An antibody Fv against a DUF4180 domain-containing protein

The binder covers a largely helical patch, with its adjoining loops, on a DUF4180 domain-containing protein from Bacteroidota. All structures and binding effects here are predicted by computation, and none is measured at the bench.

Target sequence: MKIDYVNTGNTQLAVLESDTVVMATVQDAIDILMESSYAGAEAVVAFEHQFPPEFFDLRTGLAGEILQKYSTYNGRLVIVGDFSKITSRSLQDFIRESNRVGRILFLESIDDAIQRL

Starting Fv: VH: DVQLQESGPSLVKPSQTLSLTCSVTGDSDKIDQWSWIRKFPGNRLEYMGYVLSSGKTHYNPSLKSRISITRDTSKNQYYLDLNSVTTEDTATYYCANVPGTYWGQGTLVTVSA VL: DIVLTQSPATLSVTPGNSVSLSCRASQSVRNKLHWYQQKSHESPRLLIKYASTLESGIPSRFRGRGRGTRFRLSINSVETEDFGMYFCQQTRNRTFTFGGGTKLEIK

Modelled complex:
């Protein structure tokens, strides 16, 4: 897994480059958050395919635990993907509230992330 | 809830290696990052390095060739090795997280012939 | 390295009065600036994290403000237990740095 640091005016983003899952555990998320933040990034940008299915199943607690750690360390996470196809009411509600708060943002493109950050 | 304690020698001779241990008790799952920080005479604080729960490390470039930070997760212990010490390494050494919610009590290490 | 310059070096105050301590960074640290208190023979104590967030258990008379390169720590109505050293720390990059400190002492 490689991190590409992208500058967008006043913001530095840590964009995760991997064709495979790299956010498999809470510890993976913490490691990425700490290293990217200490490199100067204001946000981590990841892609939907870089998370295991368990992340999108709220019953596992994985998404909630990752959110808690991002809050603890004053981080921000962007997940780029196609979220229009989600049928789970609880996941839809989680995404809506998460986007309102802004700690974890579910967006459809990196361009959206750049504008939002 | 979480307690940190430094241990090791209080006196080290020049050119030797300073070795310290940070022992963690309580709810260690609350800590994701461990730093060594020292305070020189005259109240100057210096970050030395950190280790993450994943085992990844970073060292202050001023200490890069002399410092090693390691861990033993089975013992909840974190270690500092500082090679080739001089009298200018005399300081109080702390283990802490960053931002520093949790700090050890500190241990004074004097480097003297 | 990001250099943090604290001023004044020493600040004398009568209990009950308010004070403001300064921390200036050589380059932007955004909000990645933290404040500690250290009393004699004690370990540092986190007061403020991320420029303005009061740490749990810290009295509300402590307030942090600032962003970028200029930061202040305010203590409203200084109490006798507030005397000691105050340090700022940045974590904008991997080589964390501390300011030189401000000594708060009784006038």
């Amino acid at each position: 897994m490689k991190i590409d640091y992208v500058n967008t005016g006043n913001t530095q983003l840590a964009v995760l480059e991997s064709d495979t899952v790299v956010m498999a555990t809470v510890q993976d998320a913490i490691d990425i958050l700490m290293e990217s933040s200490y490199a100067g990034a204001e946000a981590v940008v990841a892609f939907e395919h870089q998370f295991p299915p368990e992340f999108f199943d709220l019953r596992t607690g994985l998404a909630g635990e990752i959110l808690q750690k991002y809050s603890t360390y004053n981080g921000r996470l962007v997940i780029v993907g196609d979220f229009s196809k989600i049928t789970s009411r609880s996941l839809q509600d989680f995404i809506r509230e998460s986007n309102r708060v802004g700690r974890i943002l579910f967006l459809e493109s990196i361009d959206d992330a750049i504008q939002r950050l | 809830d979480v307690q940190l304690q430094e241990s090791g020698p209080s006196l080290v001779k020049p050119s030797q290696t300073l070795s310290l241990t940070c022992s963690v008790t309580g709810d260690s799952d609350k800590i994701d990052q461990w730093s060594w920080i020292r305070k020189f005479p005259g109240n100057r604080l210096e970050y030395m390095g950190y280790v993450l729960s994943s085992g990844k490390t970073h060292y202050n470039p001023s200490l890069k060739s002399r410092i090693s930070i390691t861990r033993d997760t089975s013992k909840n212990q974190y270690y500092l090795d500082l090679n080739s010490v001089t009298t200018e390494d005399t300081a109080t050494y702390y283990c802490a997280n960053v931002p520093g919610t949790y700090w050890g009590q500190g241990t004074l290490v004097t480097v003297s012939a | 390295d990001i250099v943090l310059t604290q001023s004044p070096a020493t600040l004398s105050v009568t209990p009950g009065n308010s004070v403001s301590l300064s921390c200036r960074a050589s380059q932007s640290v955004r909000n990645k600036l933290h404040w500690y208190q250290q009393k004699s023979h004690e370990s540092p104590r986190l007061l403020i994290k991320y420029a303005s967030t009061l740490e749990s258990g810290i009295p509300s008379r402590f307030r942090g403000r600032g962003r970028g390169t200029r930061f202040r720590l305010s203590i409203n109505s200084v109490e006798t237990e507030d005397f000691g050293m105050y340090f700022c720390q940045q974590t904008r990059n991997r080589t964390f740095t501390f300011g030189g400190g401000t000594k708060l002492e009784i006038k």

H: and L: mark the binder's heavy and light chains, each numbered sequentially, and residues without a prefix are the target's. The patch includes a helical stretch from Q27 to A39, the G40–E42 loop, and the region from K69 to N74. Each round makes one swap in the parent sequence, the best design so far.

Round 1. L:T91D replaces a CDR-L3 threonine that only grazes Y38. The predicted consequence for complex formation is a gain, and the swap is carried forward. The aspartate rests against Y38 and H:K56 meets E35, while L:R30 loses its hydrogen bond to the N10 backbone. A closer fit around Y38 may be responsible, since the new charge has no evident salt-bridge partner.

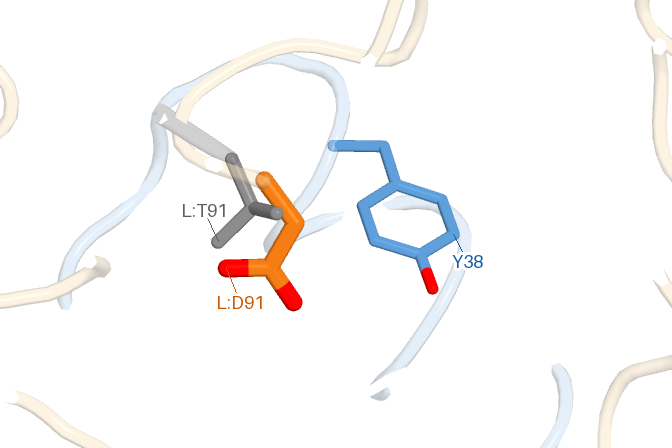
L:T91D beside Y38, with the old side chain in gray, the new one in orange and the target residue in blue. Each close-up shows one of several predicted models, with close polar atoms joined by dashes; some don't hold up in repeat predictions, and the text doesn't count them.

Round 2. L:R94S shortens a CDR-L3 arginine that lies against Y38. In the model, the variant behaves as a binder about equivalent to the parent sequence, which stays. Serine makes a backbone-to-backbone hydrogen bond with Y38, H:S54 bonds to D31, and H:K56 leaves E35. The long, charged side chain appears dispensable.

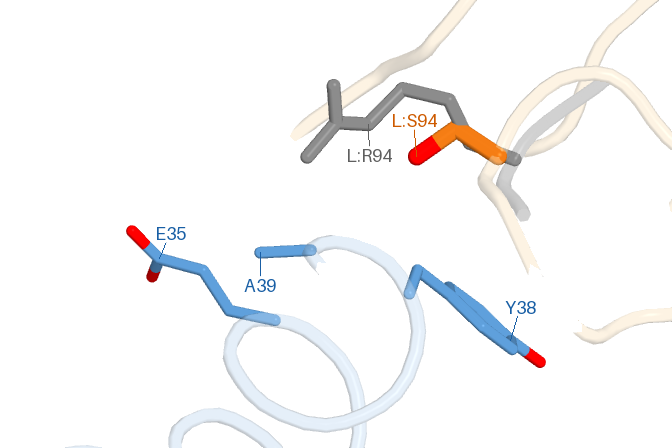
L:R94S with target residues E35, Y38 and A39.

Round 3. L:R94Y puts an aromatic ring in place of that same arginine on Y38. The variant is predicted to associate about as readily as the parent sequence and is not kept. Tyrosine both touches Y38 and bonds to it through the backbone. H:D32 gains contact with K69, and H:L52 and H:S54 with D31, while H:K56 leaves E35. Such different side chains faring alike suggests that this position works mainly through its backbone.

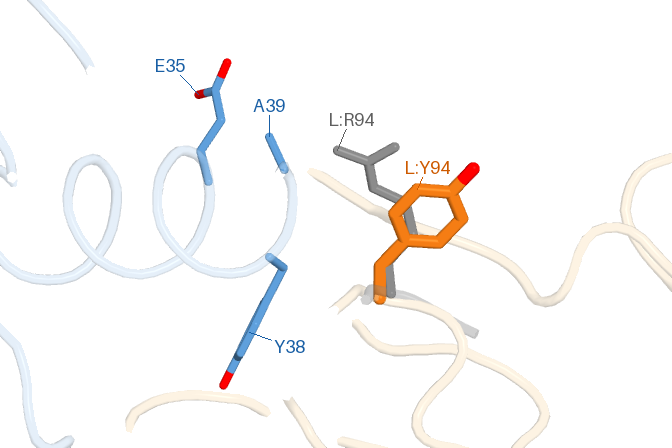
L:R94Y with target residues E35, Y38 and A39.

Round 4. L:Y50V replaces a CDR-L2 tyrosine that covers Y73 and N74 and hydrogen-bonds to the Y73 backbone. Predicted affinity shows a large loss, so the tyrosine stays. Valine reaches only N74, and the contact between H:K56 and E35 also goes. A short, branched side chain probably cannot cover Y73 as a broad ring does.

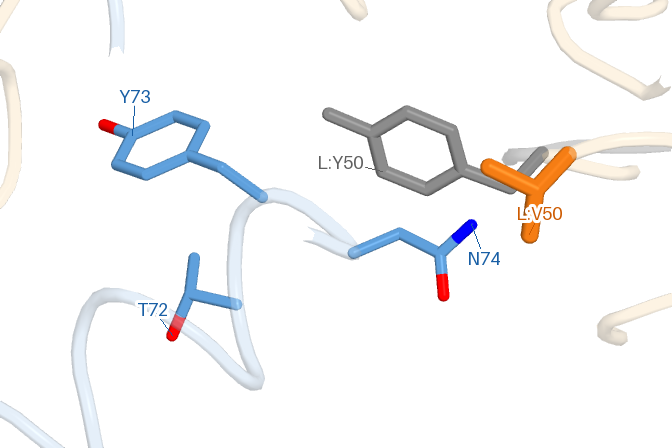
L:Y50V with target residues T72, Y73 and N74.

Round 5. H:V98N changes a CDR-H3 valine in marginal contact with Y38 and Y73. If this swap were made, binding would probably be improved, and it joins the parent sequence. Asparagine hydrogen-bonds to Y38. A small polar group seems to suit the surroundings of this tyrosine better than valine's methyl groups do.

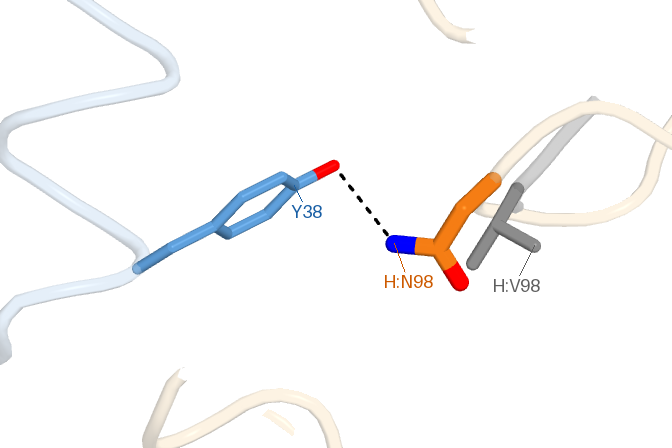
H:V98N beside target residue Y38.

Round 6. H:Y50K replaces a CDR-H2 tyrosine that leans on Y38. The computed consequence for complex formation is a loss, and the swap is dropped. Lysine still touches Y38 and H:Q33 gains a hydrogen bond to it, but H:L52 comes away from M34. A flexible, charged chain is likely a poor substitute for a rigid ring among these nonpolar contacts.

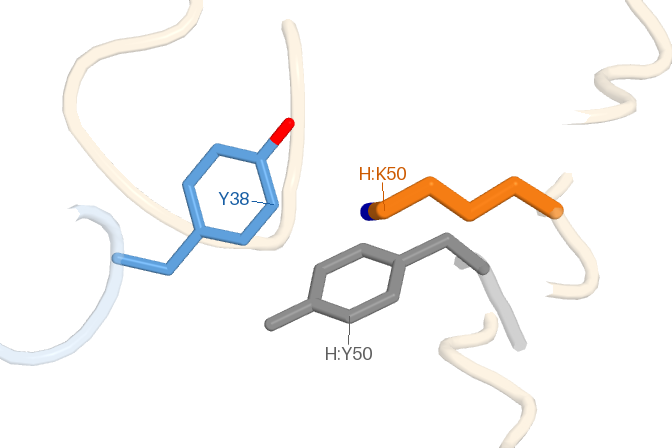
H:Y50K beside target residue Y38.

Round 7. H:N98S shortens the asparagine that hydrogen-bonds to Y38. The variant is modelled as a binder roughly equal to the parent sequence, which is retained. Serine only brushes M34, Y38 and Y73. The hydrogen bond thus seems inessential, and being small and polar may be enough here.

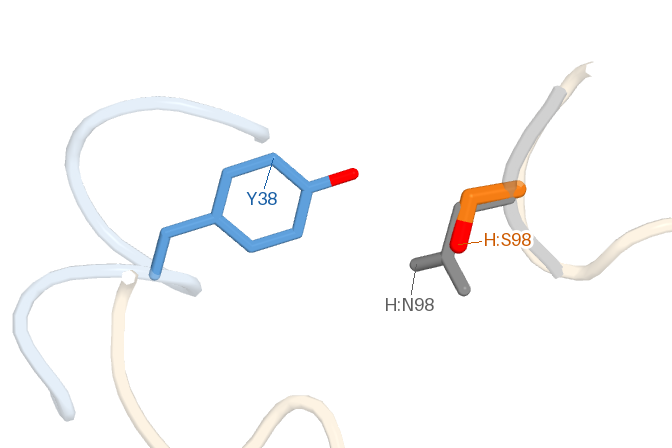
H:N98S beside target residue Y38.

Round 8. L:N93L replaces a CDR-L3 asparagine that has little contact with Y38. The variant is expected to associate less readily than the parent sequence and is set aside. Leucine skims Y38, A39 and G40 without settling against them. The contacts do not explain the loss, though asparagine may better support the shape of the loop.

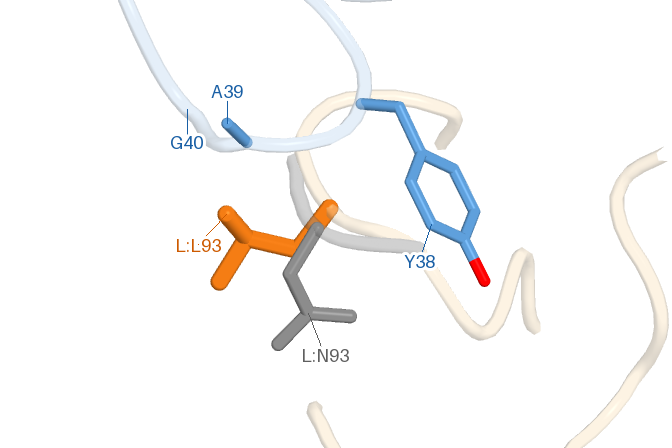
L:N93L with target residues Y38, A39 and G40.

Round 9. H:N98G removes the side chain that hydrogen-bonds to Y38. Predicted affinity falls steeply, and asparagine stays. Glycine makes no lasting contact with the target. H:Q33 loses M34 and L:R30 loses its bond to the G40 backbone, although H:D32 gains contact with K69. Since serine is tolerated without the Y38 bond, the likelier cause is an unfilled space or a looser CDR-H3.

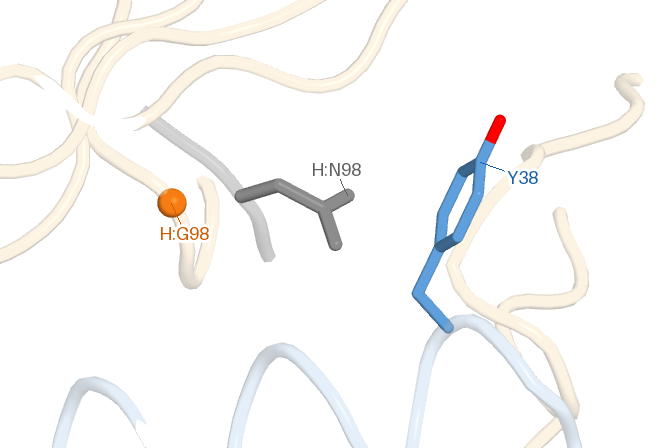
H:N98G beside target residue Y38.

Round 10. L:F96L replaces a CDR-L3 phenylalanine that sits against Y38. With this swap, binding would probably be about unchanged, so the parent sequence stands. Leucine keeps the Y38 contact. H:Q33 bonds to Y38 and H:S54 meets D31, while L:R94 loses its backbone bond to Y38. Nonpolar bulk apparently serves here without a ring.

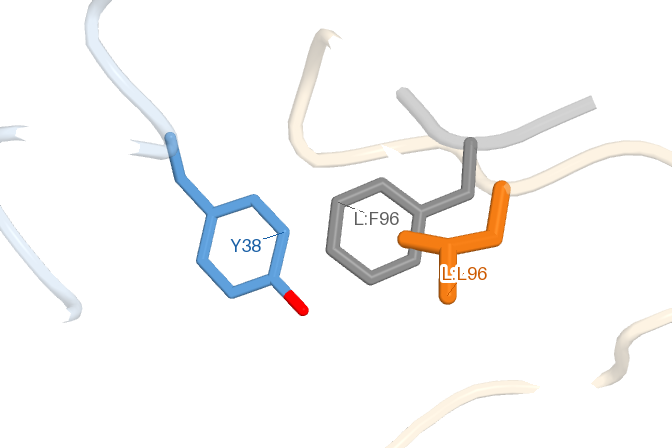
L:F96L beside target residue Y38.

Round 11. H:L52G strips away a CDR-H2 leucine that rests on M34 and E35. The predicted effect on complex formation is a loss, and leucine is retained. Glycine holds no consistent contact, H:Q33 also leaves M34, and L:R94 loses its backbone bond to Y38. The leucine probably supplies hydrophobic cover for the methionine and helps seat the binder on the helix.

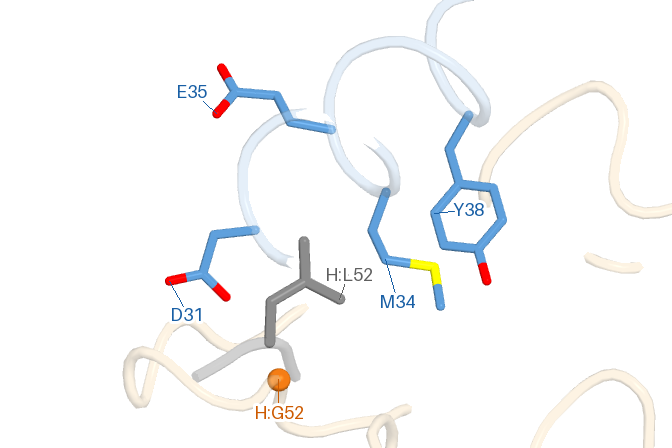
H:L52G with target residues D31, M34, E35 and Y38.

Round 12. H:S54D changes a CDR-H2 serine that lightly touches D31. In the model, the variant behaves as a severely compromised binder, and it is discarded. Its placement on the target is too uncertain for new contacts to be read. Repulsion is a plausible cause, since the swap would put a carboxylate near the acidic D31 and E35.

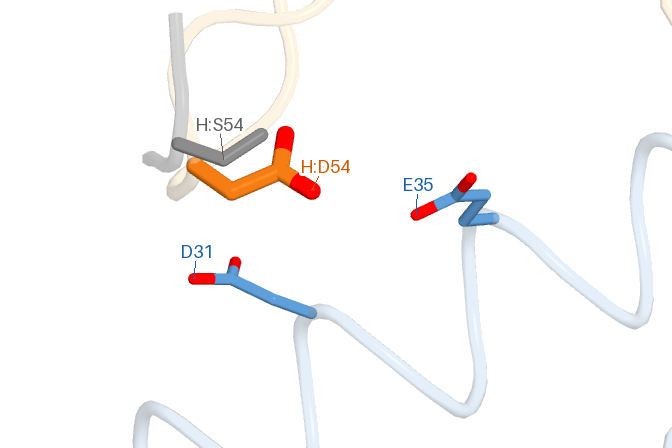
H:S54D laid onto the earlier design's pose, with target residues D31 and E35.

Round 13. L:K32G removes a CDR-L1 lysine that just reaches S37 and N74. The variant is predicted to associate more readily and becomes the parent sequence. Glycine has no persistent target contact itself, but L:N93 gains a backbone-to-backbone hydrogen bond with Y38. Removing a long, little-used side chain may let CDR-L3 settle closer to the helix.

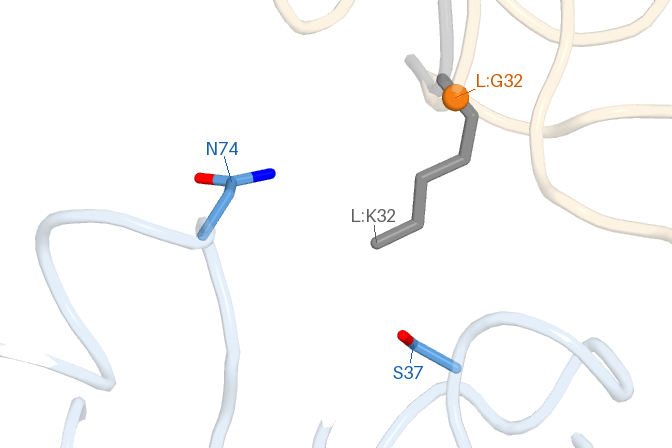
L:K32G with target residues S37 and N74.

Round 14. L:Y50W enlarges the ring that covers Y73 and N74 and bonds to the Y73 backbone. Predicted affinity is near parity, and tyrosine stays. Tryptophan covers both residues without the hydrogen bond, and H:P99 loses contact with Y73. Taken with the valine result, this suggests that aromatic surface matters more than the hydroxyl.

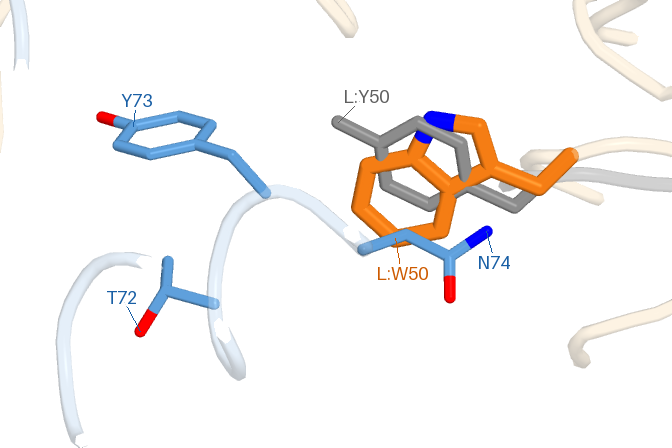
L:Y50W with target residues T72, Y73 and N74.

Round 15. L:N93L is tried in the current parent sequence, where the asparagine's backbone bonds to that of Y38. If the swap were made, binding would probably be compromised, and it is not adopted. Leucine only grazes Y38 and A39, and the backbone bond goes. H:S53 also loses Q27, and both H:S53 and H:S54 lose backbone bonds to D31. Leucine fares worse in round 8 too, before this position bonds to Y38, so an effect on loop shape is plausible but unproven.

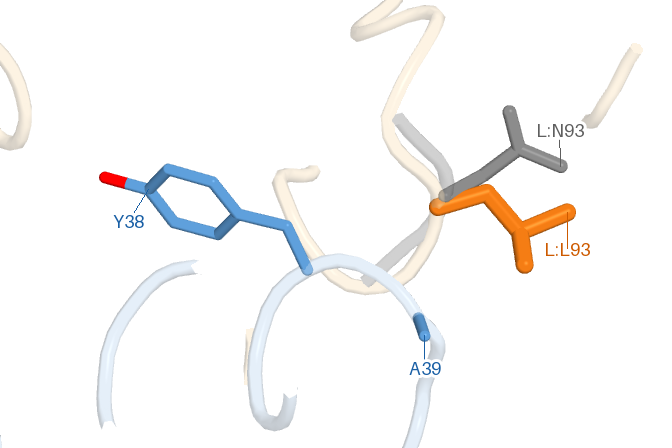
L:N93L with target residues Y38 and A39.

The best design carries L:T91D, H:V98N and L:K32G. It is predicted to bind far better than the starting Fv, with a confidently modelled interface.

Final Fv: VH: DVQLQESGPSLVKPSQTLSLTCSVTGDSDKIDQWSWIRKFPGNRLEYMGYVLSSGKTHYNPSLKSRISITRDTSKNQYYLDLNSVTTEDTATYYCANNPGTYWGQGTLVTVSA VL: DIVLTQSPATLSVTPGNSVSLSCRASQSVRNGLHWYQQKSHESPRLLIKYASTLESGIPSRFRGRGRGTRFRLSINSVETEDFGMYFCQQDRNRTFTFGGGTKLEIK

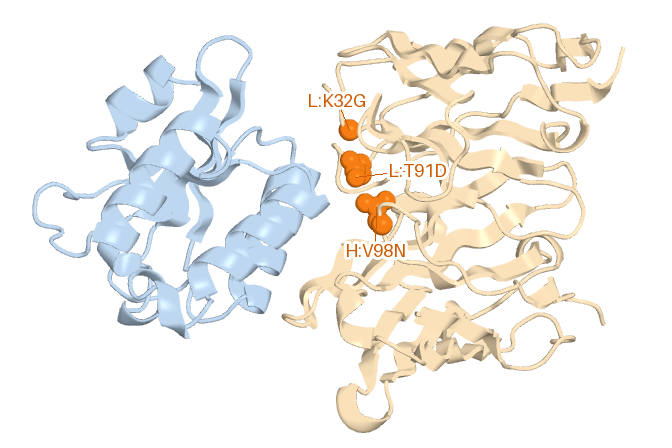
The whole final complex, with the target in pale blue, the binder in pale orange and side chains that differ from the start as orange spheres.

The predictions favor a binder that surrounds Y38 and covers M34 and Y73. Around Y38, they favor tyrosine at H:50, a bulky nonpolar residue at L:96, aspartate over threonine at L:91, and a small polar residue at H:98. L:93 and L:94 bond to the Y38 backbone, with asparagine preferred at the former and varied side chains tolerated at the latter. M34 is best served by keeping leucine at H:52, and Y73 and N74 by a large aromatic ring at L:50. Glycine is favored over lysine at L:32. Salt bridges from H:D32 to K69 and from H:K56 to E35 complete the modelled interface, though neither is tested directly.

The predictions argue most strongly against an acid at H:54 facing D31, glycine at H:98 and a small side chain at L:50. They also disfavor lysine at H:50, glycine at H:52 and leucine at L:93.